Scientist: The target is the YbaK/aminoacyl-tRNA synthetase-associated domain-containing protein from Desulfovibrionaceae.

Target sequence: MHGKEEAPAIRILEEAGEDVGRLEYRFVERGGTKDAARQLGLCEHDIVKSLVFDDGKGGRAVMALMHGDERVSLHKLQRLSGVPHLQPSSPENAERLTGYKPGGICPFGLPSPLPVFAQISLFNLGMLYINAGVRGVIAVIRPEALRLSGAVAGDILSGGPRR

Starting binder: MSKEEKEKVKKLVLKELFKAAKKAYKELKPKVKVTDEQKKELAEEIFEFSKELFFKIAEEGNKKLFYKIIEFNGWSFFLIYVEKLEKQ

Structure prediction before any mutation:
Amino acid sequence: MHGKEEAPAIRILEEAGEDVGRLEYRFVERGGTKDAARQLGLCEHDIVKSLVFDDGKGGRAVMALMHGDERVSLHKLQRLSGVPHLQPSSPENAERLTGYKPGGICPFGLPSPLPVFAQISLFNLGMLYINAGVRGVIAVIRPEALRLSGAVAGDILSGGPRR
Amino acid sequence: MSKEEKEKVKKLVLKELFKAAKKAYKELKPKVKVTDEQKKELAEEIFEFSKELFFKIAEEGNKKLFYKIIEFNGWSFFLIYVEKLEKQ
């Protein structure tokens, strides 16, 4: 039977003619990309976080695509997006802005225009692993398929931990 | 990077961004007409937006990434541009 709910991102990607793989894992609250990587036997660097940021005033919001084991630089994202003050969105705001539940958020099929910025080093990967709009479902795509999200590539990588 | 090297990168990026806009126009077949002059203006806007990125990648010598990003951002900015025009 093929009547199970399809992941929105996989449907969108397939309808656009992209080759898309599908992986499943048991979603664990607050498990993050580290838990997904462990369950699937993947390198966390190849898993993509879809992170929502907003201005804290109900005005502007953006999405950043980043390696699972890296962090987004707020300063670089602010400069690239032109939004002068950004903060990580709460889970509630992220769900409201994207229509996806936290842990399943993806850049495809967003109900309202949300500017998307993809870390440029994602394009060094052969394949990347990204949430498919449903918790516990991963789409496997070439980085070039991110164009279907309207993403703009740029440098938003944080320099790493500080004391 | 020298002034000469930056100008060489700029010329290359503008040329390739114009090609990317022409390719995107053929693929998207937008309802609005986009002239070659508009494509060149868009290429200049994309270069100004991304120039430090292109200079950095060029210094690192990563030619494969360099061309991937030209095509990717060329597509994305062209799509944004067309969508604005079609809403007018």

Colleague: All structures and binding outcomes here are computed, not measured.

Scientist: Can you tell me whether mutating the binder's asparagine 73 to glutamine improves or worsens binding?

Colleague: It worsens predicted binding greatly. Asn73, in the binder's third helix, rests against the target's Ala153 and hydrogen-bonds to its backbone. Glutamine offers the same amide on a longer arm, yet this variant finds no reliable placement, so the cause is unclear.

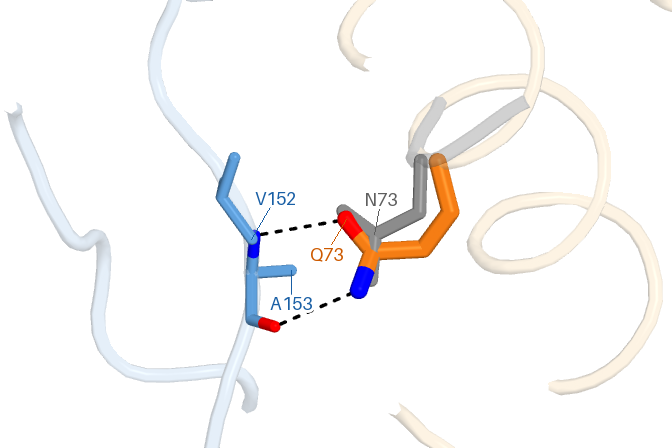
Asparagine 73 to glutamine beside target Val152 and Ala153, with the old side chain gray, the new one orange and target residues blue. Only one of the repeated predictions is pictured each time, with dashes for its possible hydrogen bonds; the description keeps to bonds found in a majority of the models.

Scientist: Tell me if glutamate 27 to asparagine, phenylalanine 49 to tryptophan and leucine 65 to isoleucine together compromise binding.

Colleague: Yes, predicted binding is badly compromised. In the incumbent, our best design so far, Glu27 in the first helix forms a salt bridge with target Arg147. Phe49 in the second touches target Leu80 and Val152, and Leu65 in the third touches target Ile120 and Phe123. The variant has no dependable pose. Lost charge, added bulk or altered branching could each be responsible.

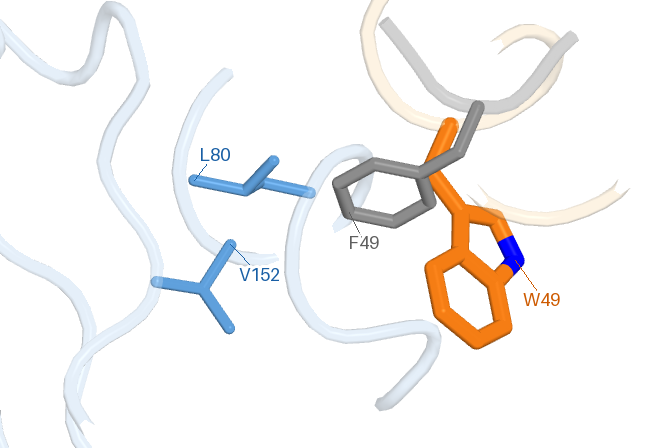
Phenylalanine 49 to tryptophan, with target Leu80 and Val152.

Scientist: Would phenylalanine 72 to leucine, with asparagine 73 to leucine, likely compromise the binder's hold?

Colleague: Yes, the predicted hold is far weaker. The binder's Phe72 lies among target Phe123, Leu146, Arg147 and the strand region from Ala151 to Ala153. Leucine would fill less of that space, and at 73 its side chain cannot hydrogen-bond. Either may explain why no convincing complex emerges.

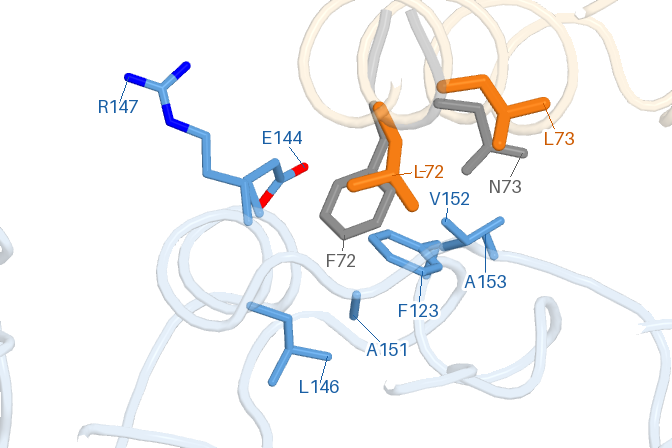
Leucines replacing Phe72 and Asn73, overlaid on the incumbent's pose near target Phe123, Arg147 and Ala153.

Scientist: True or false: phenylalanine 72 to glutamate would boost affinity.

Colleague: False; predicted affinity drops sharply, and the binder's position becomes uncertain. Although target Arg147 is nearby, this site is largely hydrophobic, and putting a charge in place of the ring is probably costly.

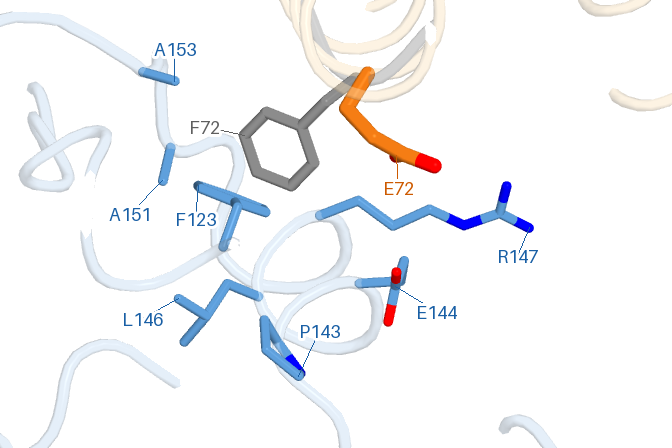
Phenylalanine 72 to glutamate, overlaid on the incumbent's pose near target Phe123, Leu146 and Arg147.

Scientist: Could leucine 65 to isoleucine, plus tryptophan 75 to tyrosine, weaken the interaction?

Colleague: Yes, it is expected to weaken greatly, with no trustworthy pose. The binder's Trp75 lies against target Arg147, and tyrosine offers a smaller ring with a polar tip. Isoleucine may also fit target Ile120 and Phe123 less well, but the effects can't be separated.

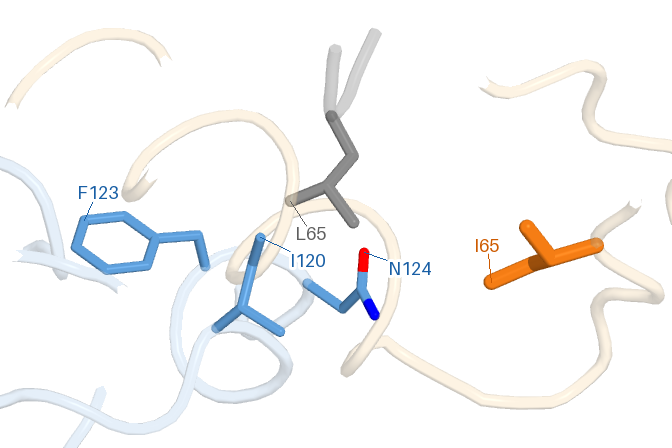
Leucine 65 to isoleucine, overlaid on the incumbent's pose near target Ile120, Phe123 and Asn124.

Scientist: Does lysine 56 to aspartate improve or worsen binding?

Colleague: It improves predicted binding, and this variant becomes the incumbent. Lys56, in the binder's second helix, had a salt bridge with target Asp155, whereas Asp56 makes no lasting contact. The binder's Phe49 also loses touch with target Val152. Those losses don't explain the gain, but the bridge appears dispensable.

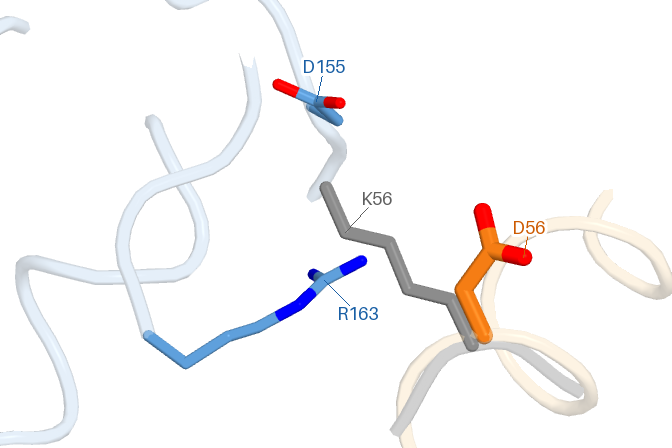
Lysine 56 to aspartate, with target Asp155 and Arg163.

Scientist: Tell me if isoleucine 57 to tryptophan, with tryptophan 75 to tyrosine, compromises binding.

Colleague: Yes, severely, by prediction. In the second helix, Ile57 only grazed target Ile120. Trp57 settles against it, but the binder's Leu53 loses its own contact there, so the larger ring may simply displace a neighbor. Tyr75 still meets target Arg147, though it could share the blame.

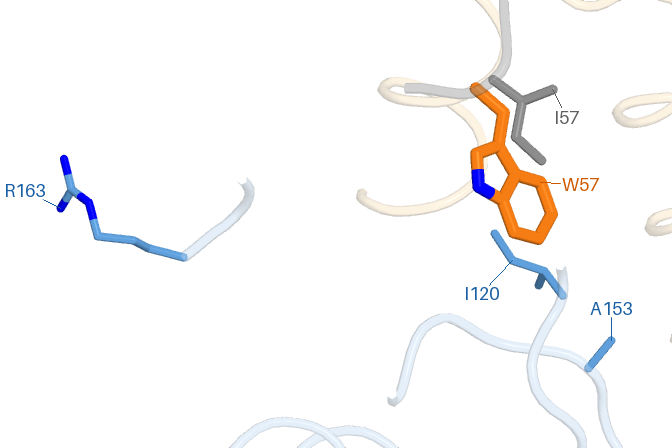
Isoleucine 57 to tryptophan, with target Ile120, Ala153 and Arg163.

Scientist: Would phenylalanine 72 to leucine and tryptophan 75 to glutamine likely loosen the hold?

Colleague: Yes, the modelled hold is much looser, and no clear binding arrangement remains. Both binder rings lay against target Arg147, and Phe72 also covered the adjoining hydrophobic patch. Smaller side chains probably leave too much of that surface uncovered.

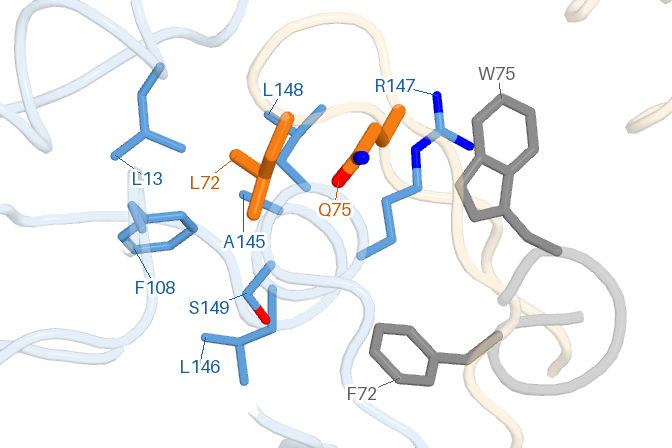
Phenylalanine 72 to leucine and tryptophan 75 to glutamine, overlaid on the incumbent's pose near target Leu146, Arg147 and Leu148.

Scientist: True or false: glutamate 60 to aspartate, with asparagine 73 to glutamine, would boost affinity.

Colleague: False; predicted affinity stays about level, so the incumbent stands. In the second helix, Asp60 gains a salt bridge with target Arg163 where Glu60 had no regular partner. Gln73 keeps the packing and backbone hydrogen bond at target Ala153, and the binder's Phe49 regains target Val152. Extra contacts need not bring a gain, and glutamine's effect seems to depend on the surrounding sequence.

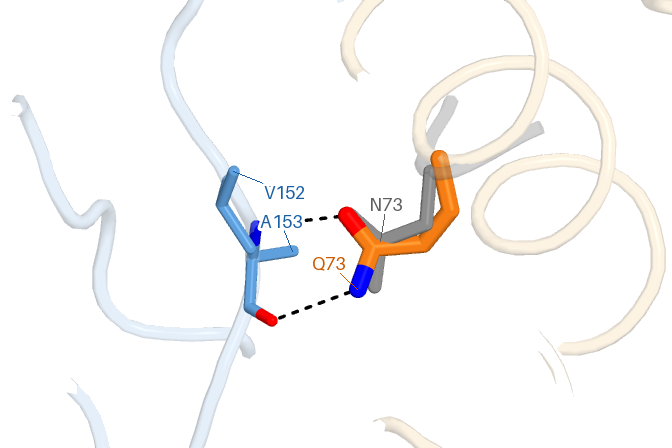
Asparagine 73 to glutamine, with target Val152 and Ala153.

Scientist: Could asparagine 73 to glutamine, paired with glutamate 83 to arginine, weaken the interaction?

Colleague: Unlikely; it is predicted to strengthen it, and both mutations join the incumbent. Glu83, late in the third helix, had no stable contact, but Arg83 hydrogen-bonds to the backbone of target Leu148. Gln73 still holds target Ala153. The binder's Phe49, Ser76 and Leu79 gain packing against target Val152, Gly150 and Leu148, respectively, while Glu27 loses its salt bridge. Arginine's reach may help seat this end of the helix, though it isn't tested alone.

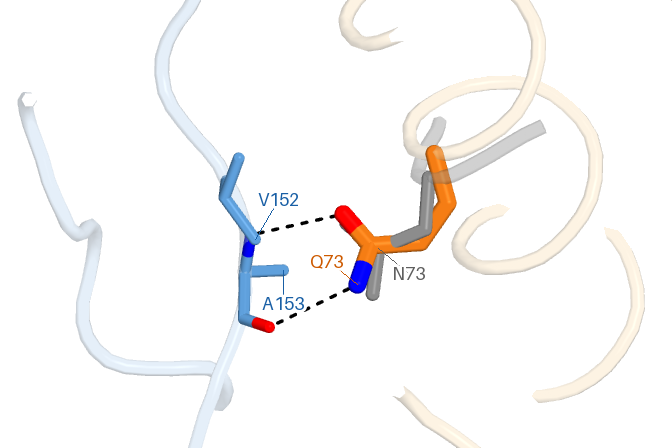
Asparagine 73 to glutamine, again beside target Val152 and Ala153.

Scientist: Can you tell me whether tryptophan 75 to tyrosine, with serine 76 to glutamine, improves or worsens binding?

Colleague: It worsens predicted binding a great deal, leaving the pose unresolved. The binder's small Ser76 sits against target Gly150 and hydrogen-bonds to the backbone of Ala151, where glutamine may not fit. Tyrosine against target Arg147 is also suspect, having repeatedly appeared in poor variants, though never alone.

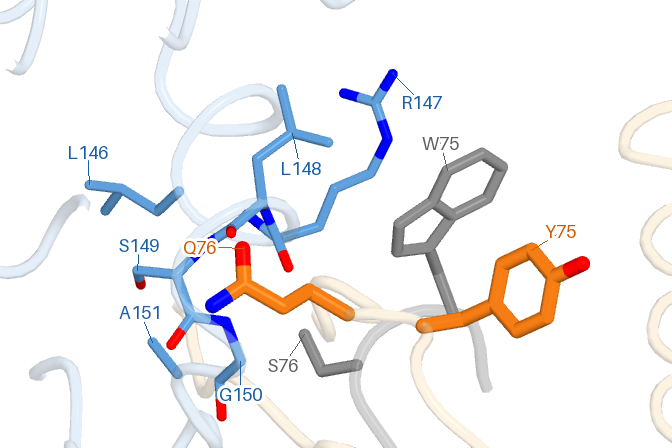
Serine 76 to glutamine and tryptophan 75 to tyrosine, overlaid on the incumbent's pose near target Arg147, Gly150 and Ala151.

Scientist: Tell me if isoleucine 69 to phenylalanine, with phenylalanine 72 to proline, compromises binding.

Colleague: Yes, predicted binding suffers heavily. Position 69, in the third helix, keeps target Ile120 but trades Phe123 for Ala153. Pro72 retains only target Phe123 and Glu144 from the ring's broad footprint, and proline may distort the helix. Some new contacts form elsewhere, but the binder's Ile57, Leu79 and Ile80 lose their packing.

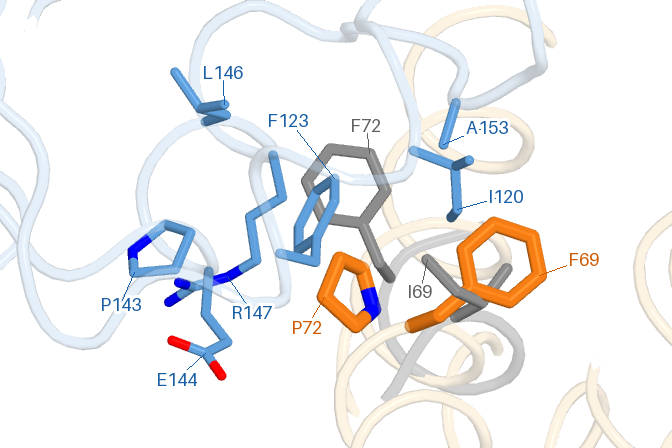
Phenylalanine 72 to proline and isoleucine 69 to phenylalanine, with target Ile120, Phe123, Glu144 and Ala153.

Scientist: Would lysine 68 to methionine, tryptophan 75 to phenylalanine and isoleucine 80 to asparagine likely compromise the hold?

Colleague: Unlikely; the predicted hold tightens, making this the incumbent. All three lie in the third helix. Lys68 had a hydrogen bond to target Phe123's backbone and a salt bridge with Glu144; Met68 packs against both instead. Phe75 keeps target Arg147 and adds Leu148. Asn80 stays against target Gly150 and adds a backbone hydrogen bond. The binder's Glu27 recovers its bridge, while Ile57 leaves target Ile120. Nonpolar packing and an amide at the loop plausibly help, but no single mutation can take the credit.

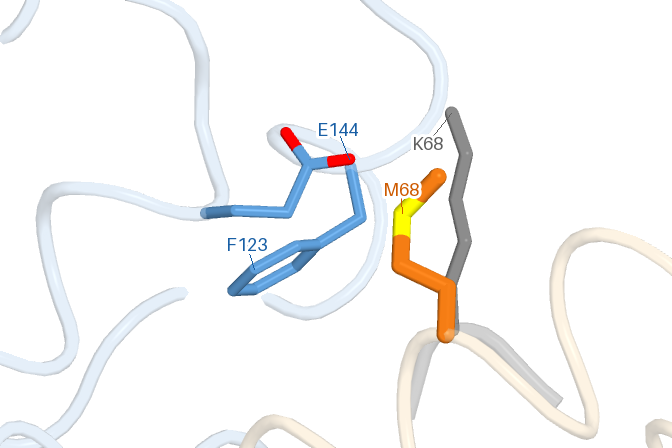
Lysine 68 to methionine, with target Phe123 and Glu144.

Scientist: True or false: glutamine 73 to asparagine, with phenylalanine 75 to histidine, would boost affinity.

Colleague: False; computed affinity falls steeply. Asn73 makes the same contacts with target Ala153. His75 keeps target Arg147 but loses Leu148, and the binder's Leu65 slips off target Phe123. The smaller, more polar ring seems the likelier cause, though both positions change.

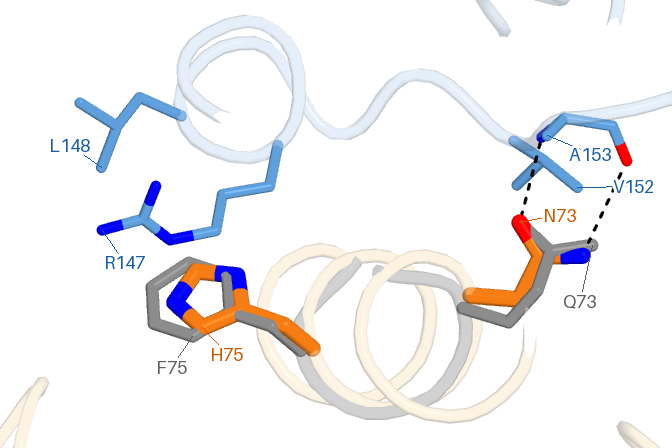
Glutamine 73 to asparagine and phenylalanine 75 to histidine, with target Arg147, Leu148, Val152 and Ala153.

Scientist: Could alanine 20 to threonine, methionine 68 to lysine and phenylalanine 75 to tryptophan weaken the interaction?

Colleague: Yes, it is predicted to weaken, so the incumbent stays. Position 20, in the first helix, has no consistent target contact either way. Lys68 restores its polar links to target Phe123 and Glu144, Trp75 covers Arg147 and Leu148 as phenylalanine did, and the binder's Ile57 regains target Ile120. The contacts don't account for the decline. Methionine, phenylalanine or both may fit better, though threonine could matter too.

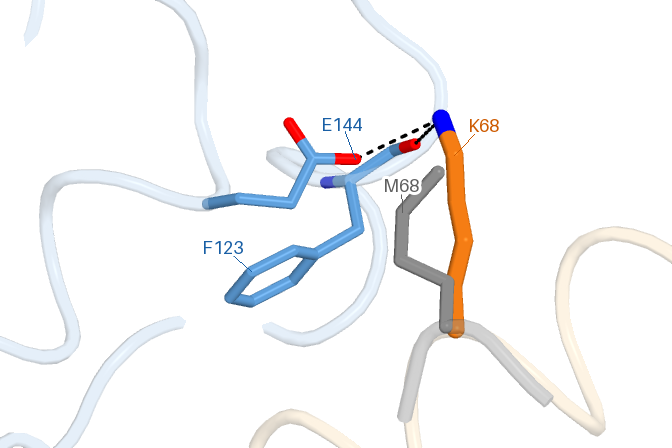
Methionine 68 to lysine, with target Phe123 and Glu144.

Scientist: Which design comes out best?

Colleague: The one carrying Asp56, Met68, Gln73, Phe75, Asn80 and Arg83. It is predicted to bind far better than the starting design, with a confidently modelled interface.

Final binder: MSKEEKEKVKKLVLKELFKAAKKAYKELKPKVKVTDEQKKELAEEIFEFSKELFFDIAEEGNKKLFYMIIEFQGFSFFLNYVRKLEKQ

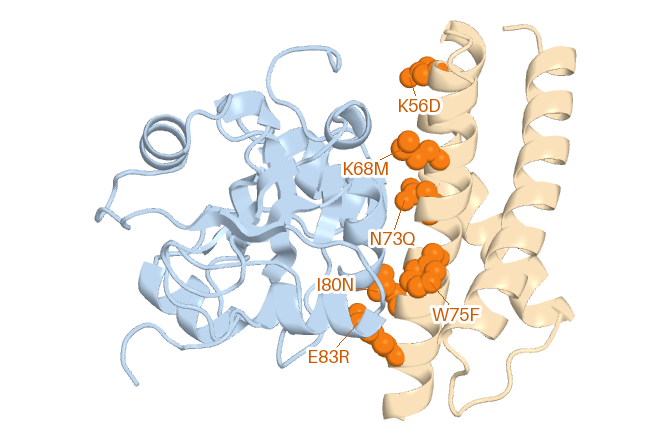
The final complex, with the target pale blue, the binder pale orange and side chains that differ from the start as orange spheres.

Scientist: So what does this target want from a binder?

Colleague: The predictions favor an interface carried by the third helix, with Phe72 spanning target Phe123, Leu146, Arg147 and Ala151 to Ala153. Around it, they favor nonpolar side chains: binder Leu53, Leu65, Met68 and Ile69 over target Ile120 and Phe123, binder Phe49 and Phe77 at target Val152, and binder Phe75 and Leu79 at target Leu148.

Exposed target backbone suits neutral polar side chains, with binder Gln73 bonding to Ala153, Ser76 to Ala151 and Asn80 to Gly150. Binder Glu27 and Glu60 pair with target Arg147 and Arg162, but salt bridges are no sure guide, since the best design gives up those at 56 and 68.

Above all, the predictions argue against replacing Phe72 with something smaller or charged. They also discourage tyrosine, histidine or glutamine at 75, added bulk at 49, 57, 69 or 76, and isoleucine at 65, though those warnings rest on combined mutations.